Reshaping an antibody against a DUF1491 protein

The target is a DUF1491 domain-containing protein from Alphaproteobacteria.

Target sequence: MQAQLRVCDIKFISAMVIRKGDPDSGSVFLKLNRFSEGCAVFVPVTTIEGERGWMHGLKNGFVDERDCDAYINRQVARDPDLWVLEIEDPKKQYQLDATLVE

Starting antibody Fv, numbered sequentially along each chain: VH: EVQLLESGGGLVQPGGSLRLSCAASGFTIDDYLMSWVRQAPGKGLEWVSSINYNKDSTYYADSVKGRFTISRDNSKNTLYLQMNSLRAEDTAVYYCARIIPPYGDGDDDDDVWGQGTTVTVSS VL: QAVLTQPASLSASPGASASLTCTLRSGLNVGYYMIYWYQQKPGSPPQYLLRYKTDSNKQQGSGVPSRFSGSKDASANAGILLISGLQSEDEADYYCMILDVLRSVFGGGTKLTVL

Predicted complex (target, then binder):
Amino acid sequence: MQAQLRVCDIKFISAMVIRKGDPDSGSVFLKLNRFSEGCAVFVPVTTIEGERGWMHGLKNGFVDERDCDAYINRQVARDPDLWVLEIEDPKKQYQLDATLVE
Amino acid sequence: EVQLLESGGGLVQPGGSLRLSCAASGFTIDDYLMSWVRQAPGKGLEWVSSINYNKDSTYYADSVKGRFTISRDNSKNTLYLQMNSLRAEDTAVYYCARIIPPYGDGDDDDDVWGQGTTVTVSS
Amino acid sequence: QAVLTQPASLSASPGASASLTCTLRSGLNVGYYMIYWYQQKPGSPPQYLLRYKTDSNKQQGSGVPSRFSGSKDASANAGILLISGLQSEDEADYYCMILDVLRSVFGGGTKLTVL
Repeated sequence: MQAQLRVCDIKFISAMVIRKGDPDSGSVFLKLNRFSEGCAVFVPVTTIEGERGWMHGLKNGFVDERDCDAYINRQVARDPDLWVLEIEDPKKQYQLDATLVE
Repeated sequence: EVQLLESGGGLVQPGGSLRLSCAASGFTIDDYLMSWVRQAPGKGLEWVSSINYNKDSTYYADSVKGRFTISRDNSKNTLYLQMNSLRAEDTAVYYCARIIPPYGDGDDDDDVWGQGTTVTVSS
Repeated sequence: QAVLTQPASLSASPGASASLTCTLRSGLNVGYYMIYWYQQKPGSPPQYLLRYKTDSNKQQGSGVPSRFSGSKDASANAGILLISGLQSEDEADYYCMILDVLRSVFGGGTKLTVL
């Protein structure tokens, strides 16, 4: 997670932790805000080789920010250990740091 | 009530083809990860193929890749498995399943299995 | 090496408890996985029981009695299905499963006998 914040800072992409989770066991959700394209939530997946990946949390991918936030709030209520990182990317410059599973 | 109902199984010769169908009711198939899982006589459960709820990405077990094709028709709320170049080892009961991944949309929902349809590949 | 290992059989008495294990292979950490459990009676399809990642991230199948519960034994690298107050109807095959991304990986199953 800290490496993501540093990459975004160098590229002038706004990124912030909007919800702190458990430092030892908390999974990290990414909220990607592309404004006119909407917001997407990426949730972590793991391979049996231990590699990381991302999956869309919402079936429609990019949706209205209100729907994105409602999904995040529901997941945090179910799993209070979660971290949420918001990335504001109006120029569509941000690239995920692992494979997106579609 | 949520239900899955498979059909299309039967007896086929090696090298033949079958298309399995899975009609869903009580939910919209386009909203979920859908899978085919098979069980050979007297054996355990073996995952065959899945189709994801966004962009219709498809996944296959190595044993069926290139021979089987998963698809769905959202207007009929139906999942399909096209099985080509069938082999004796494909003999099994084939189940349609709705699997709820962690953190996925609908994460309060149950996984659901159909009743199965039997495919027998024999000379 | 199998990804998930379940004992082939387990016997227990009516009214007792059974603890069914699903051990992940070396190199995997059970703490990172949602463990799914299914019951299958002879001649019937599998039936969803529950899934468990943590006490705050779990789901019990609709109509599944509360005497079925999930947990983990981190020291054994295993998911656990606990069935308390065993009844004769609990005699069945039990499968665990994890998702390798979106691919289902099943254990070999445990035949539970209630004597």

Every structure and outcome here is a computed prediction, not a measurement.

Q: The first design changes heavy tyrosine 103 to phenylalanine and light aspartate 100 to arginine. The tyrosine rests against target Phe29, Val43 and Leu82 and hydrogen bonds to Asp79 and, through its backbone, Tyr71. The aspartate touches target Thr47 and Ile48, bonding to the latter's backbone near the like-charged Glu49. Is the pair harmful or helpful?

A: Very harmful, the prediction says. No reliable complex emerges, so there are no new contacts to inspect. Losing the tyrosine's hydroxyl or adding the bulky arginine could each be responsible.

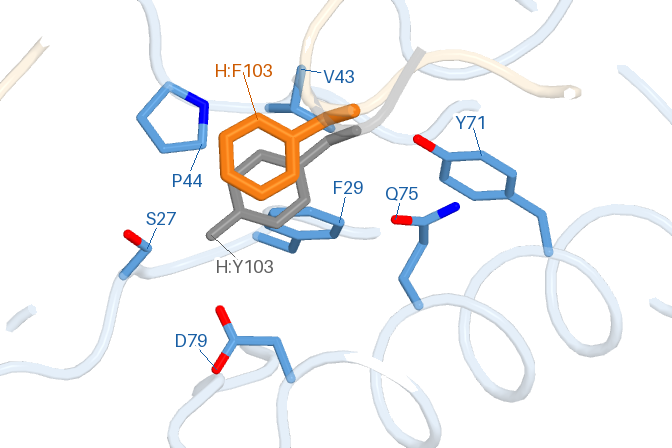
Heavy tyrosine 103 (gray) to phenylalanine (orange), with target residues including Phe29, Tyr71 and Asp79 in blue. Each close-up shows one of several predicted models, with close polar atoms joined by dashes; the description keeps to bonds found in a majority of the models.

Q: Light tyrosine 33, which hydrogen bonds to the backbone of target Thr47, becomes aspartate. True or false: this design and the baseline, the best design so far, bind about equally?

A: True, as modelled, so the baseline stays. The aspartate bonds to target Thr46 instead, which may make an even trade.

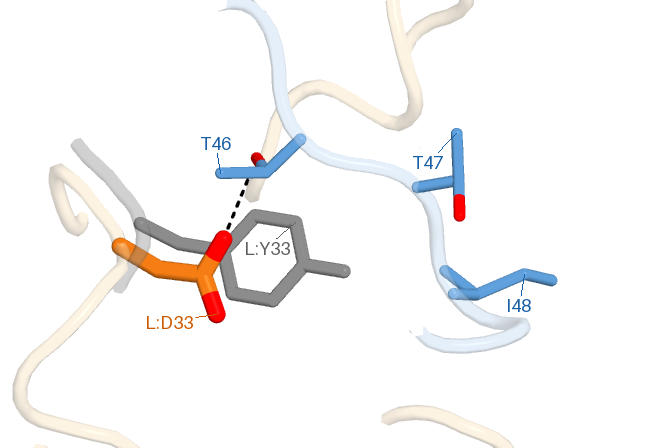
Light tyrosine 33 to aspartate, beside target Thr46, Thr47 and Ile48.

Q: Heavy Asp31 forms a salt bridge with target Lys59, and light Ser56 lies against target Pro80. Does binding get worse or better on changing heavy aspartate 31 to glutamine and light serine 56 to phenylalanine?

A: Most likely neither, by prediction. The glutamine only grazes Lys59, the phenylalanine still meets Pro80, and light Asn57 slips off target Asp79. The salt bridge seems dispensable, unless the new ring compensates.

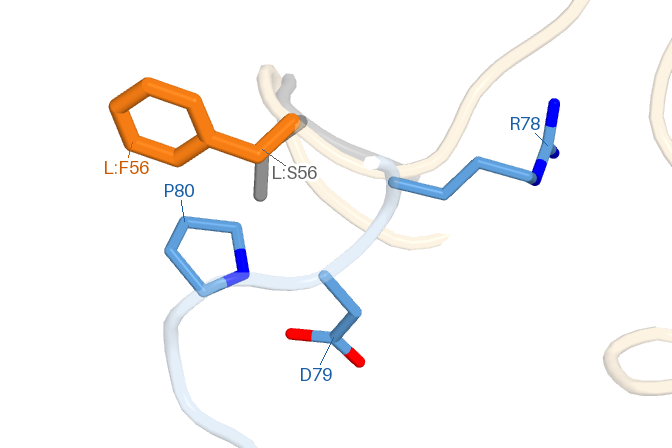
Light serine 56 to phenylalanine, near target Arg78, Asp79 and Pro80.

Q: Heavy Asn52 just brushes target Glu102, while heavy Asn54 leans on target Lys59. Would changing asparagine 52 to threonine and asparagine 54 to lysine be a gain or a loss?

A: Neither is predicted. The threonine hydrogen bonds to the Glu102 backbone, the new lysine to target Asn60, and light Lys53 to target Ser27. Heavy Tyr53 loses its bond to the backbone of target His56. The new bonds may do little more than replace bonds to water.

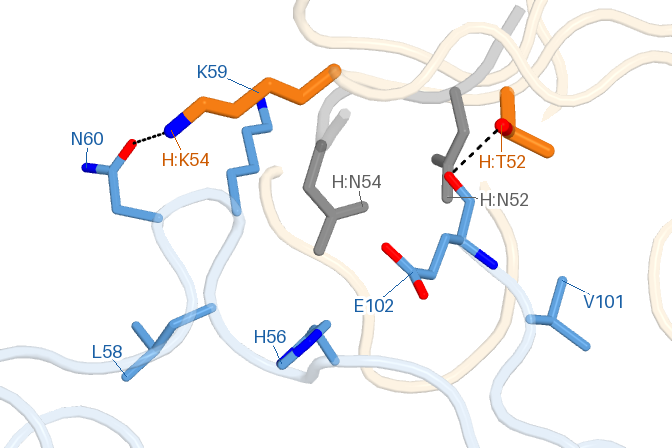
Heavy asparagine 52 to threonine and asparagine 54 to lysine, with target Lys59, Asn60 and Glu102.

Q: Heavy aspartate 31, the salt bridge partner of target Lys59, becomes histidine. Heavy tyrosine 59, in faint contact with target Val101 and Glu102, becomes phenylalanine. How does affinity compare with the baseline?

A: The computed affinity matches closely. The histidine stays against Lys59 without the salt bridge, and the phenylalanine settles on target Val101. Heavy Tyr103 and light Lys53 gain bonds to target Ser27, and light Tyr33 meets target Thr46. These additions may offset the lost charge pair.

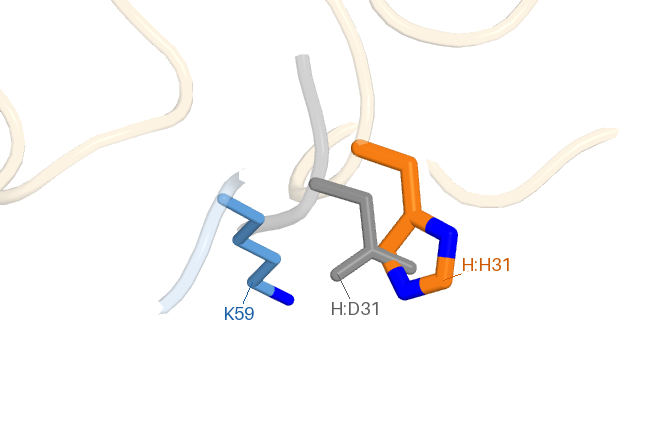
Heavy aspartate 31 to histidine, next to target Lys59.

Q: Heavy Lys55 makes a salt bridge with target Glu102, and light Tyr33 bonds to the backbone of target Thr47. Is it harmful or helpful to change heavy lysine 55 to aspartate and light tyrosine 33 to glutamate?

A: Harmful in the prediction, which cannot place the antibody with confidence. An acid facing Glu102 plausibly turns attraction into repulsion, though the light chain replacement may share the blame.

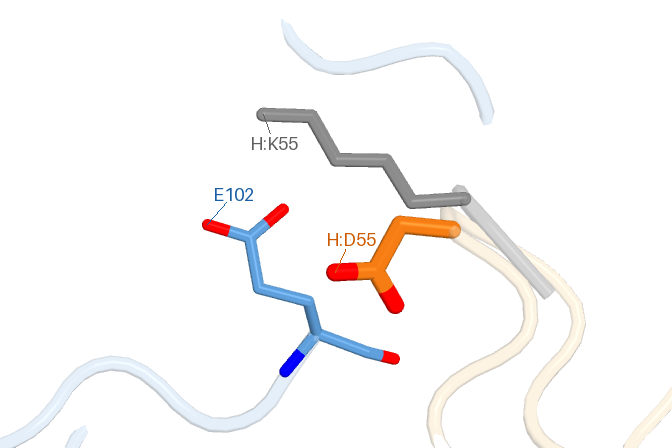
Heavy lysine 55 to aspartate, with target Glu102.

Q: Heavy Asp107 hydrogen bonds to target Gln75 and holds target Arg78 through packing, a backbone hydrogen bond and a salt bridge. True or false: changing aspartate 107 to tyrosine leaves binding about the same?

A: False. It is predicted to bind better and becomes the baseline. The tyrosine hardly reaches Arg78, so its own contacts do not explain the gain. The loop may settle differently, since the backbone of heavy Gly104 now bonds to Gln75, and heavy Tyr103 bonds to target Ser27.

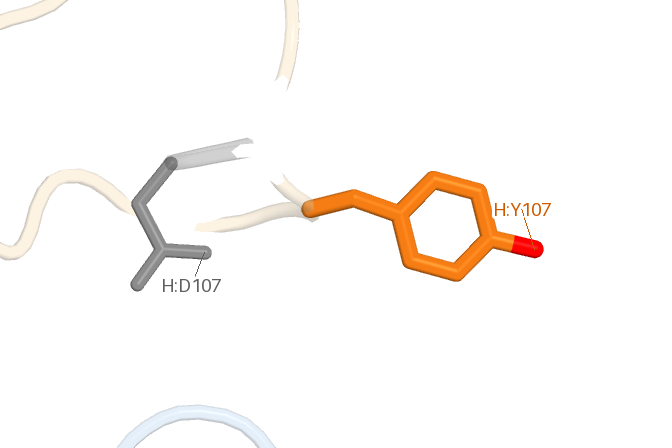
Heavy aspartate 107 to tyrosine, with the old binder laid onto the new pose and no target residue close enough to draw.

Q: Heavy Gly104 bonds through its backbone to target Gln75, while light Tyr32 has no lasting target contact. Would changing heavy glycine 104 to proline and light tyrosine 32 to aspartate be a gain or a loss?

A: A predicted gain, and both replacements join the baseline. The proline keeps the Gln75 bond and presses against target Arg78, while the new aspartate finds no steady partner. Heavy Asp105 gains contact with target Leu58 and the Lys59 backbone, and heavy Asp108 packs against Arg78, although heavy chain contacts with target His56 and Ser27 fade. Proline restricts a backbone that glycine leaves flexible, so it may hold the loop in a useful shape, but its effect is not isolated here.

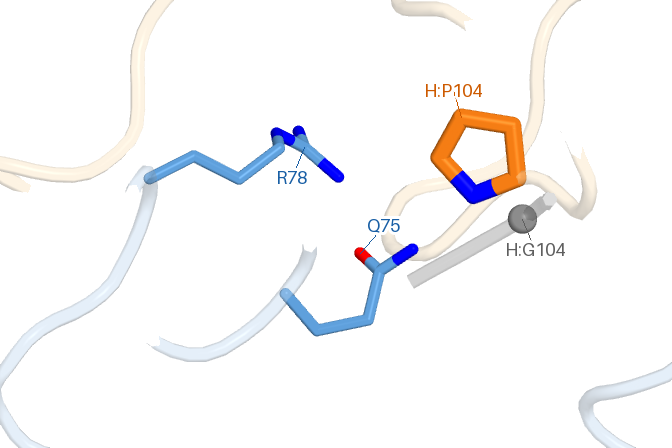
Heavy glycine 104 to proline, beside target Gln75 and Arg78.

Q: Light Asn57 now both touches and hydrogen bonds to target Asp79. Does binding get worse or better on changing asparagine 57 to serine?

A: Most likely neither, as computed, and the baseline stands. Serine keeps the contact but drops the bond. Meanwhile heavy Asp105 meets target Tyr71 and the heavy Gly106 backbone bonds to target Arg78, perhaps making up the difference.

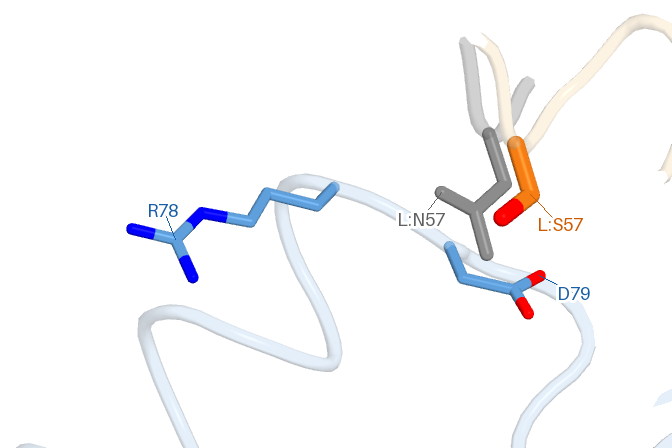
Light asparagine 57 to serine, near target Arg78 and Asp79.

Q: Heavy glycine 106, which only skims target Arg74, becomes threonine. How does this design's affinity compare with the baseline's?

A: It is predicted to fall short. The threonine makes no lasting contact. Heavy Asp105 lets go of target Leu58 and Lys59, and heavy Tyr107 packs against target Arg78 in place of heavy Asp108. A branched side chain probably disturbs a loop shape that glycine permits.

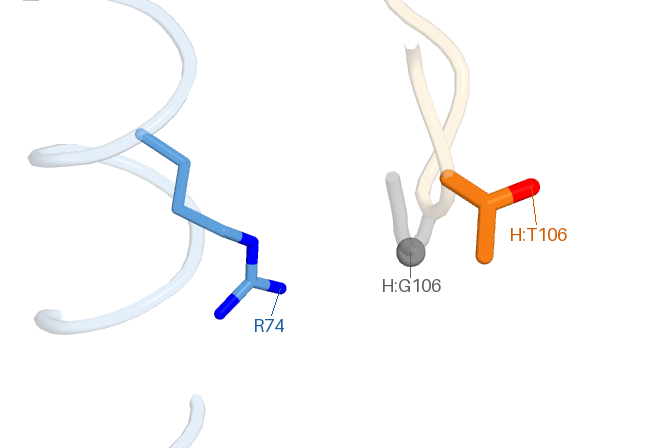
Heavy glycine 106 to threonine, with target Arg74.

Q: Light Asp100 touches target Ile48 and bonds to its backbone, but sits near the negative charge of target Glu49. Is changing aspartate 100 to tyrosine harmful or helpful?

A: Harmful, as modelled. The tyrosine still touches Ile48 and removes the charge conflict, but the backbone bond disappears. Elsewhere, heavy Ser57 loses its bond to target Glu102 and heavy Tyr103 its packing against target Asp79, while the light chain gains contacts with target Thr46 and Asp79. A large ring seems a poor substitute for a short side chain that can bond to this target loop.

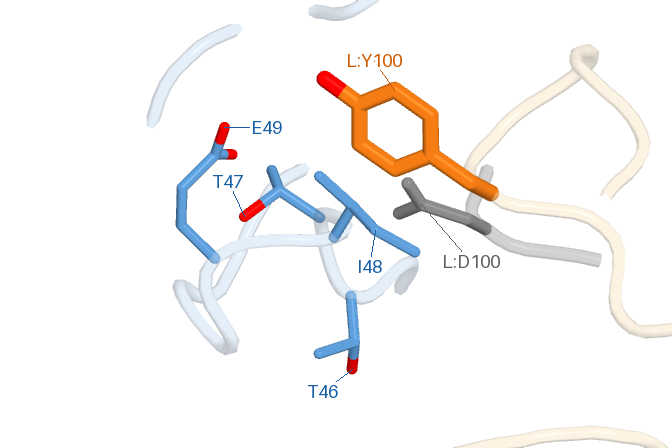
Light aspartate 100 to tyrosine, beside target Thr47, Ile48 and Glu49.

Q: Heavy asparagine 54, resting on target Lys59, becomes serine. True or false: this design and the baseline bind about equally?

A: True, according to the prediction, and it is not kept. The shorter serine scarcely reaches Lys59, and the heavy Gly106 backbone gains a bond to target Arg78. Together with the earlier lysine, this suggests heavy position 54 is tolerant.

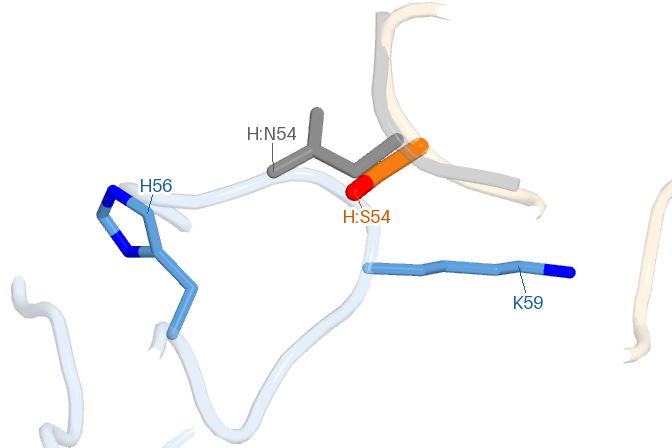
Heavy asparagine 54 to serine, near target His56 and Lys59.

Q: Heavy Asp31 pairs with target Lys59. Heavy Tyr103 nestles among target Phe29, Gln75, Asp79 and Leu82, bonding to Asp79 and Tyr71. Does binding get worse or better on changing aspartate 31 to glutamine and tyrosine 103 to arginine?

A: It is expected to get far worse, and no trustworthy complex is found. The same glutamine was tolerated earlier, so suspicion falls on the arginine, which puts a flexible, charged side chain where a ring met a partly hydrophobic surface.

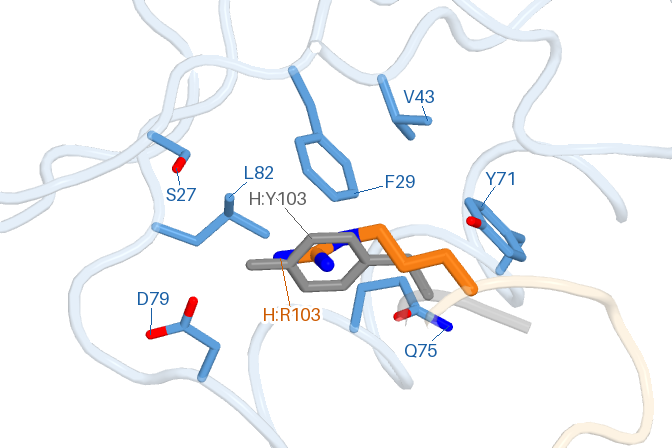
Heavy tyrosine 103 to arginine, among target Phe29, Tyr71, Asp79 and Leu82.

Q: Heavy Tyr107 now has no stable target contact, and light Tyr33 bonds to the backbone of target Thr47. Would changing heavy tyrosine 107 back to aspartate and light tyrosine 33 to phenylalanine be a gain or a loss?

A: A computed gain, and this becomes the baseline. The phenylalanine gives up the bond and lies against target Thr46, as does light Asp32. The restored aspartate only brushes target Arg78, but the backbones of heavy Pro104 and Gly106 now bond to that arginine. Neither replacement can take sole credit, and the best residue at heavy 107 may depend on the surrounding loop.

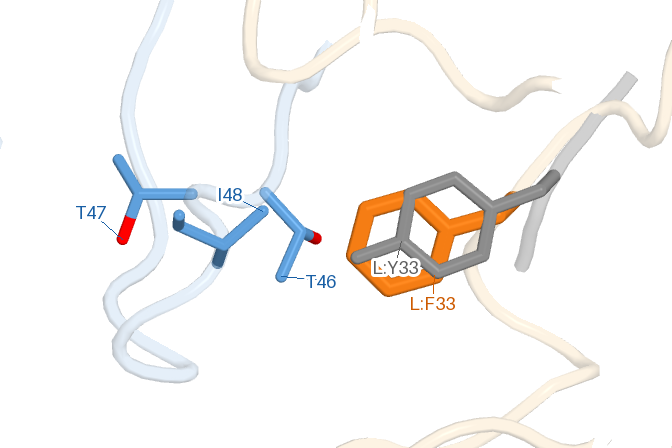
Light tyrosine 33 to phenylalanine, beside target Thr46, Thr47 and Ile48.

Q: Heavy aspartate 107, at the fringe of target Arg78, becomes tyrosine again. Light aspartate 100, which touches target Thr47 and Ile48 and bonds to the Ile48 backbone, becomes serine. How does affinity compare with the baseline?

A: The prediction is a close match, so neither replacement is kept. The serine preserves those contacts without a like charge near target Glu49. The tyrosine finds no steady partner, and heavy Pro104 loses its bond to Arg78. Both changes may be neutral, or their effects may cancel.

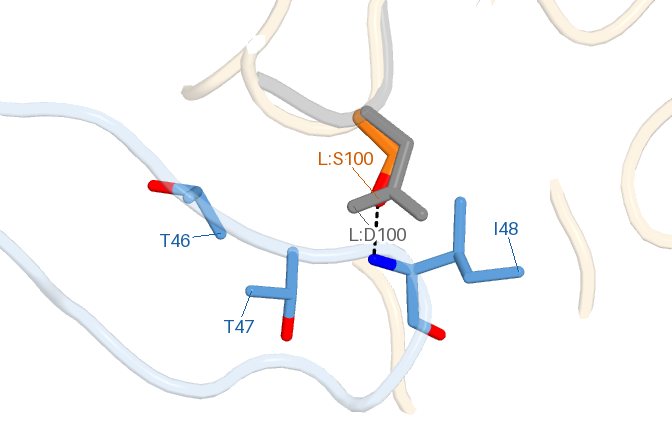
Light aspartate 100 to serine, with target Thr46, Thr47 and Ile48.

The best design overall carries heavy glycine 104 to proline, light tyrosine 32 to aspartate and light tyrosine 33 to phenylalanine, with heavy Asp107 restored. It is predicted to bind far better than the start, through a confidently modelled interface.

Its sequence: VH: EVQLLESGGGLVQPGGSLRLSCAASGFTIDDYLMSWVRQAPGKGLEWVSSINYNKDSTYYADSVKGRFTISRDNSKNTLYLQMNSLRAEDTAVYYCARIIPPYPDGDDDDDVWGQGTTVTVSS VL: QAVLTQPASLSASPGASASLTCTLRSGLNVGDFMIYWYQQKPGSPPQYLLRYKTDSNKQQGSGVPSRFSGSKDASANAGILLISGLQSEDEADYYCMILDVLRSVFGGGTKLTVL

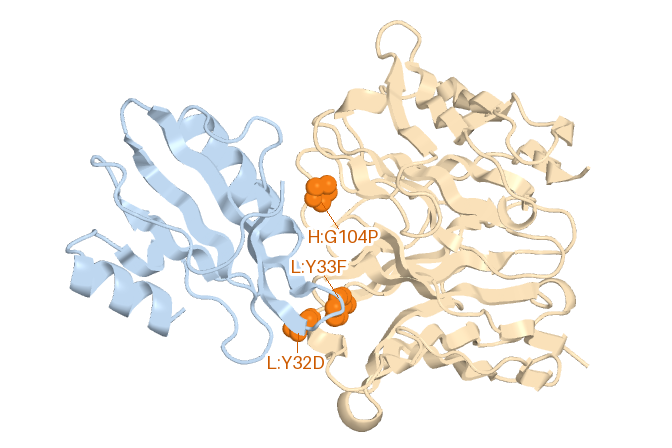
The final complex, with the target pale blue, the antibody pale orange and the side chains that differ from the start as orange spheres.

The predictions favor a heavy chain loop fitted to the target helix bearing Tyr71, Arg74, Gln75 and Arg78. Heavy 103 appears to need tyrosine, with a ring for target Phe29 and Leu82 and a hydroxyl for Asp79, although it was only ever replaced alongside another residue. Heavy Pro104 and Gly106 offer their backbones to that helix, and heavy Asp105 forms a salt bridge with Arg74.

On the light chain, they favor a small hydrogen bonding residue at 100, aspartate or serine, for the backbone of target Ile48. The best design also sets light Phe33 and Asp32 against target Thr46, with that aspartate pairing with target Arg52. The hydrophobic light Val101 and Leu102, never varied, cover target Met55.

Heavy 31 and 54 and light 56 and 57 look forgiving. The predictions argue against threonine at heavy 106 and a bulky residue at light 100 and, less directly, against replacing heavy Tyr103 or putting acids at heavy 55 and light 33 together.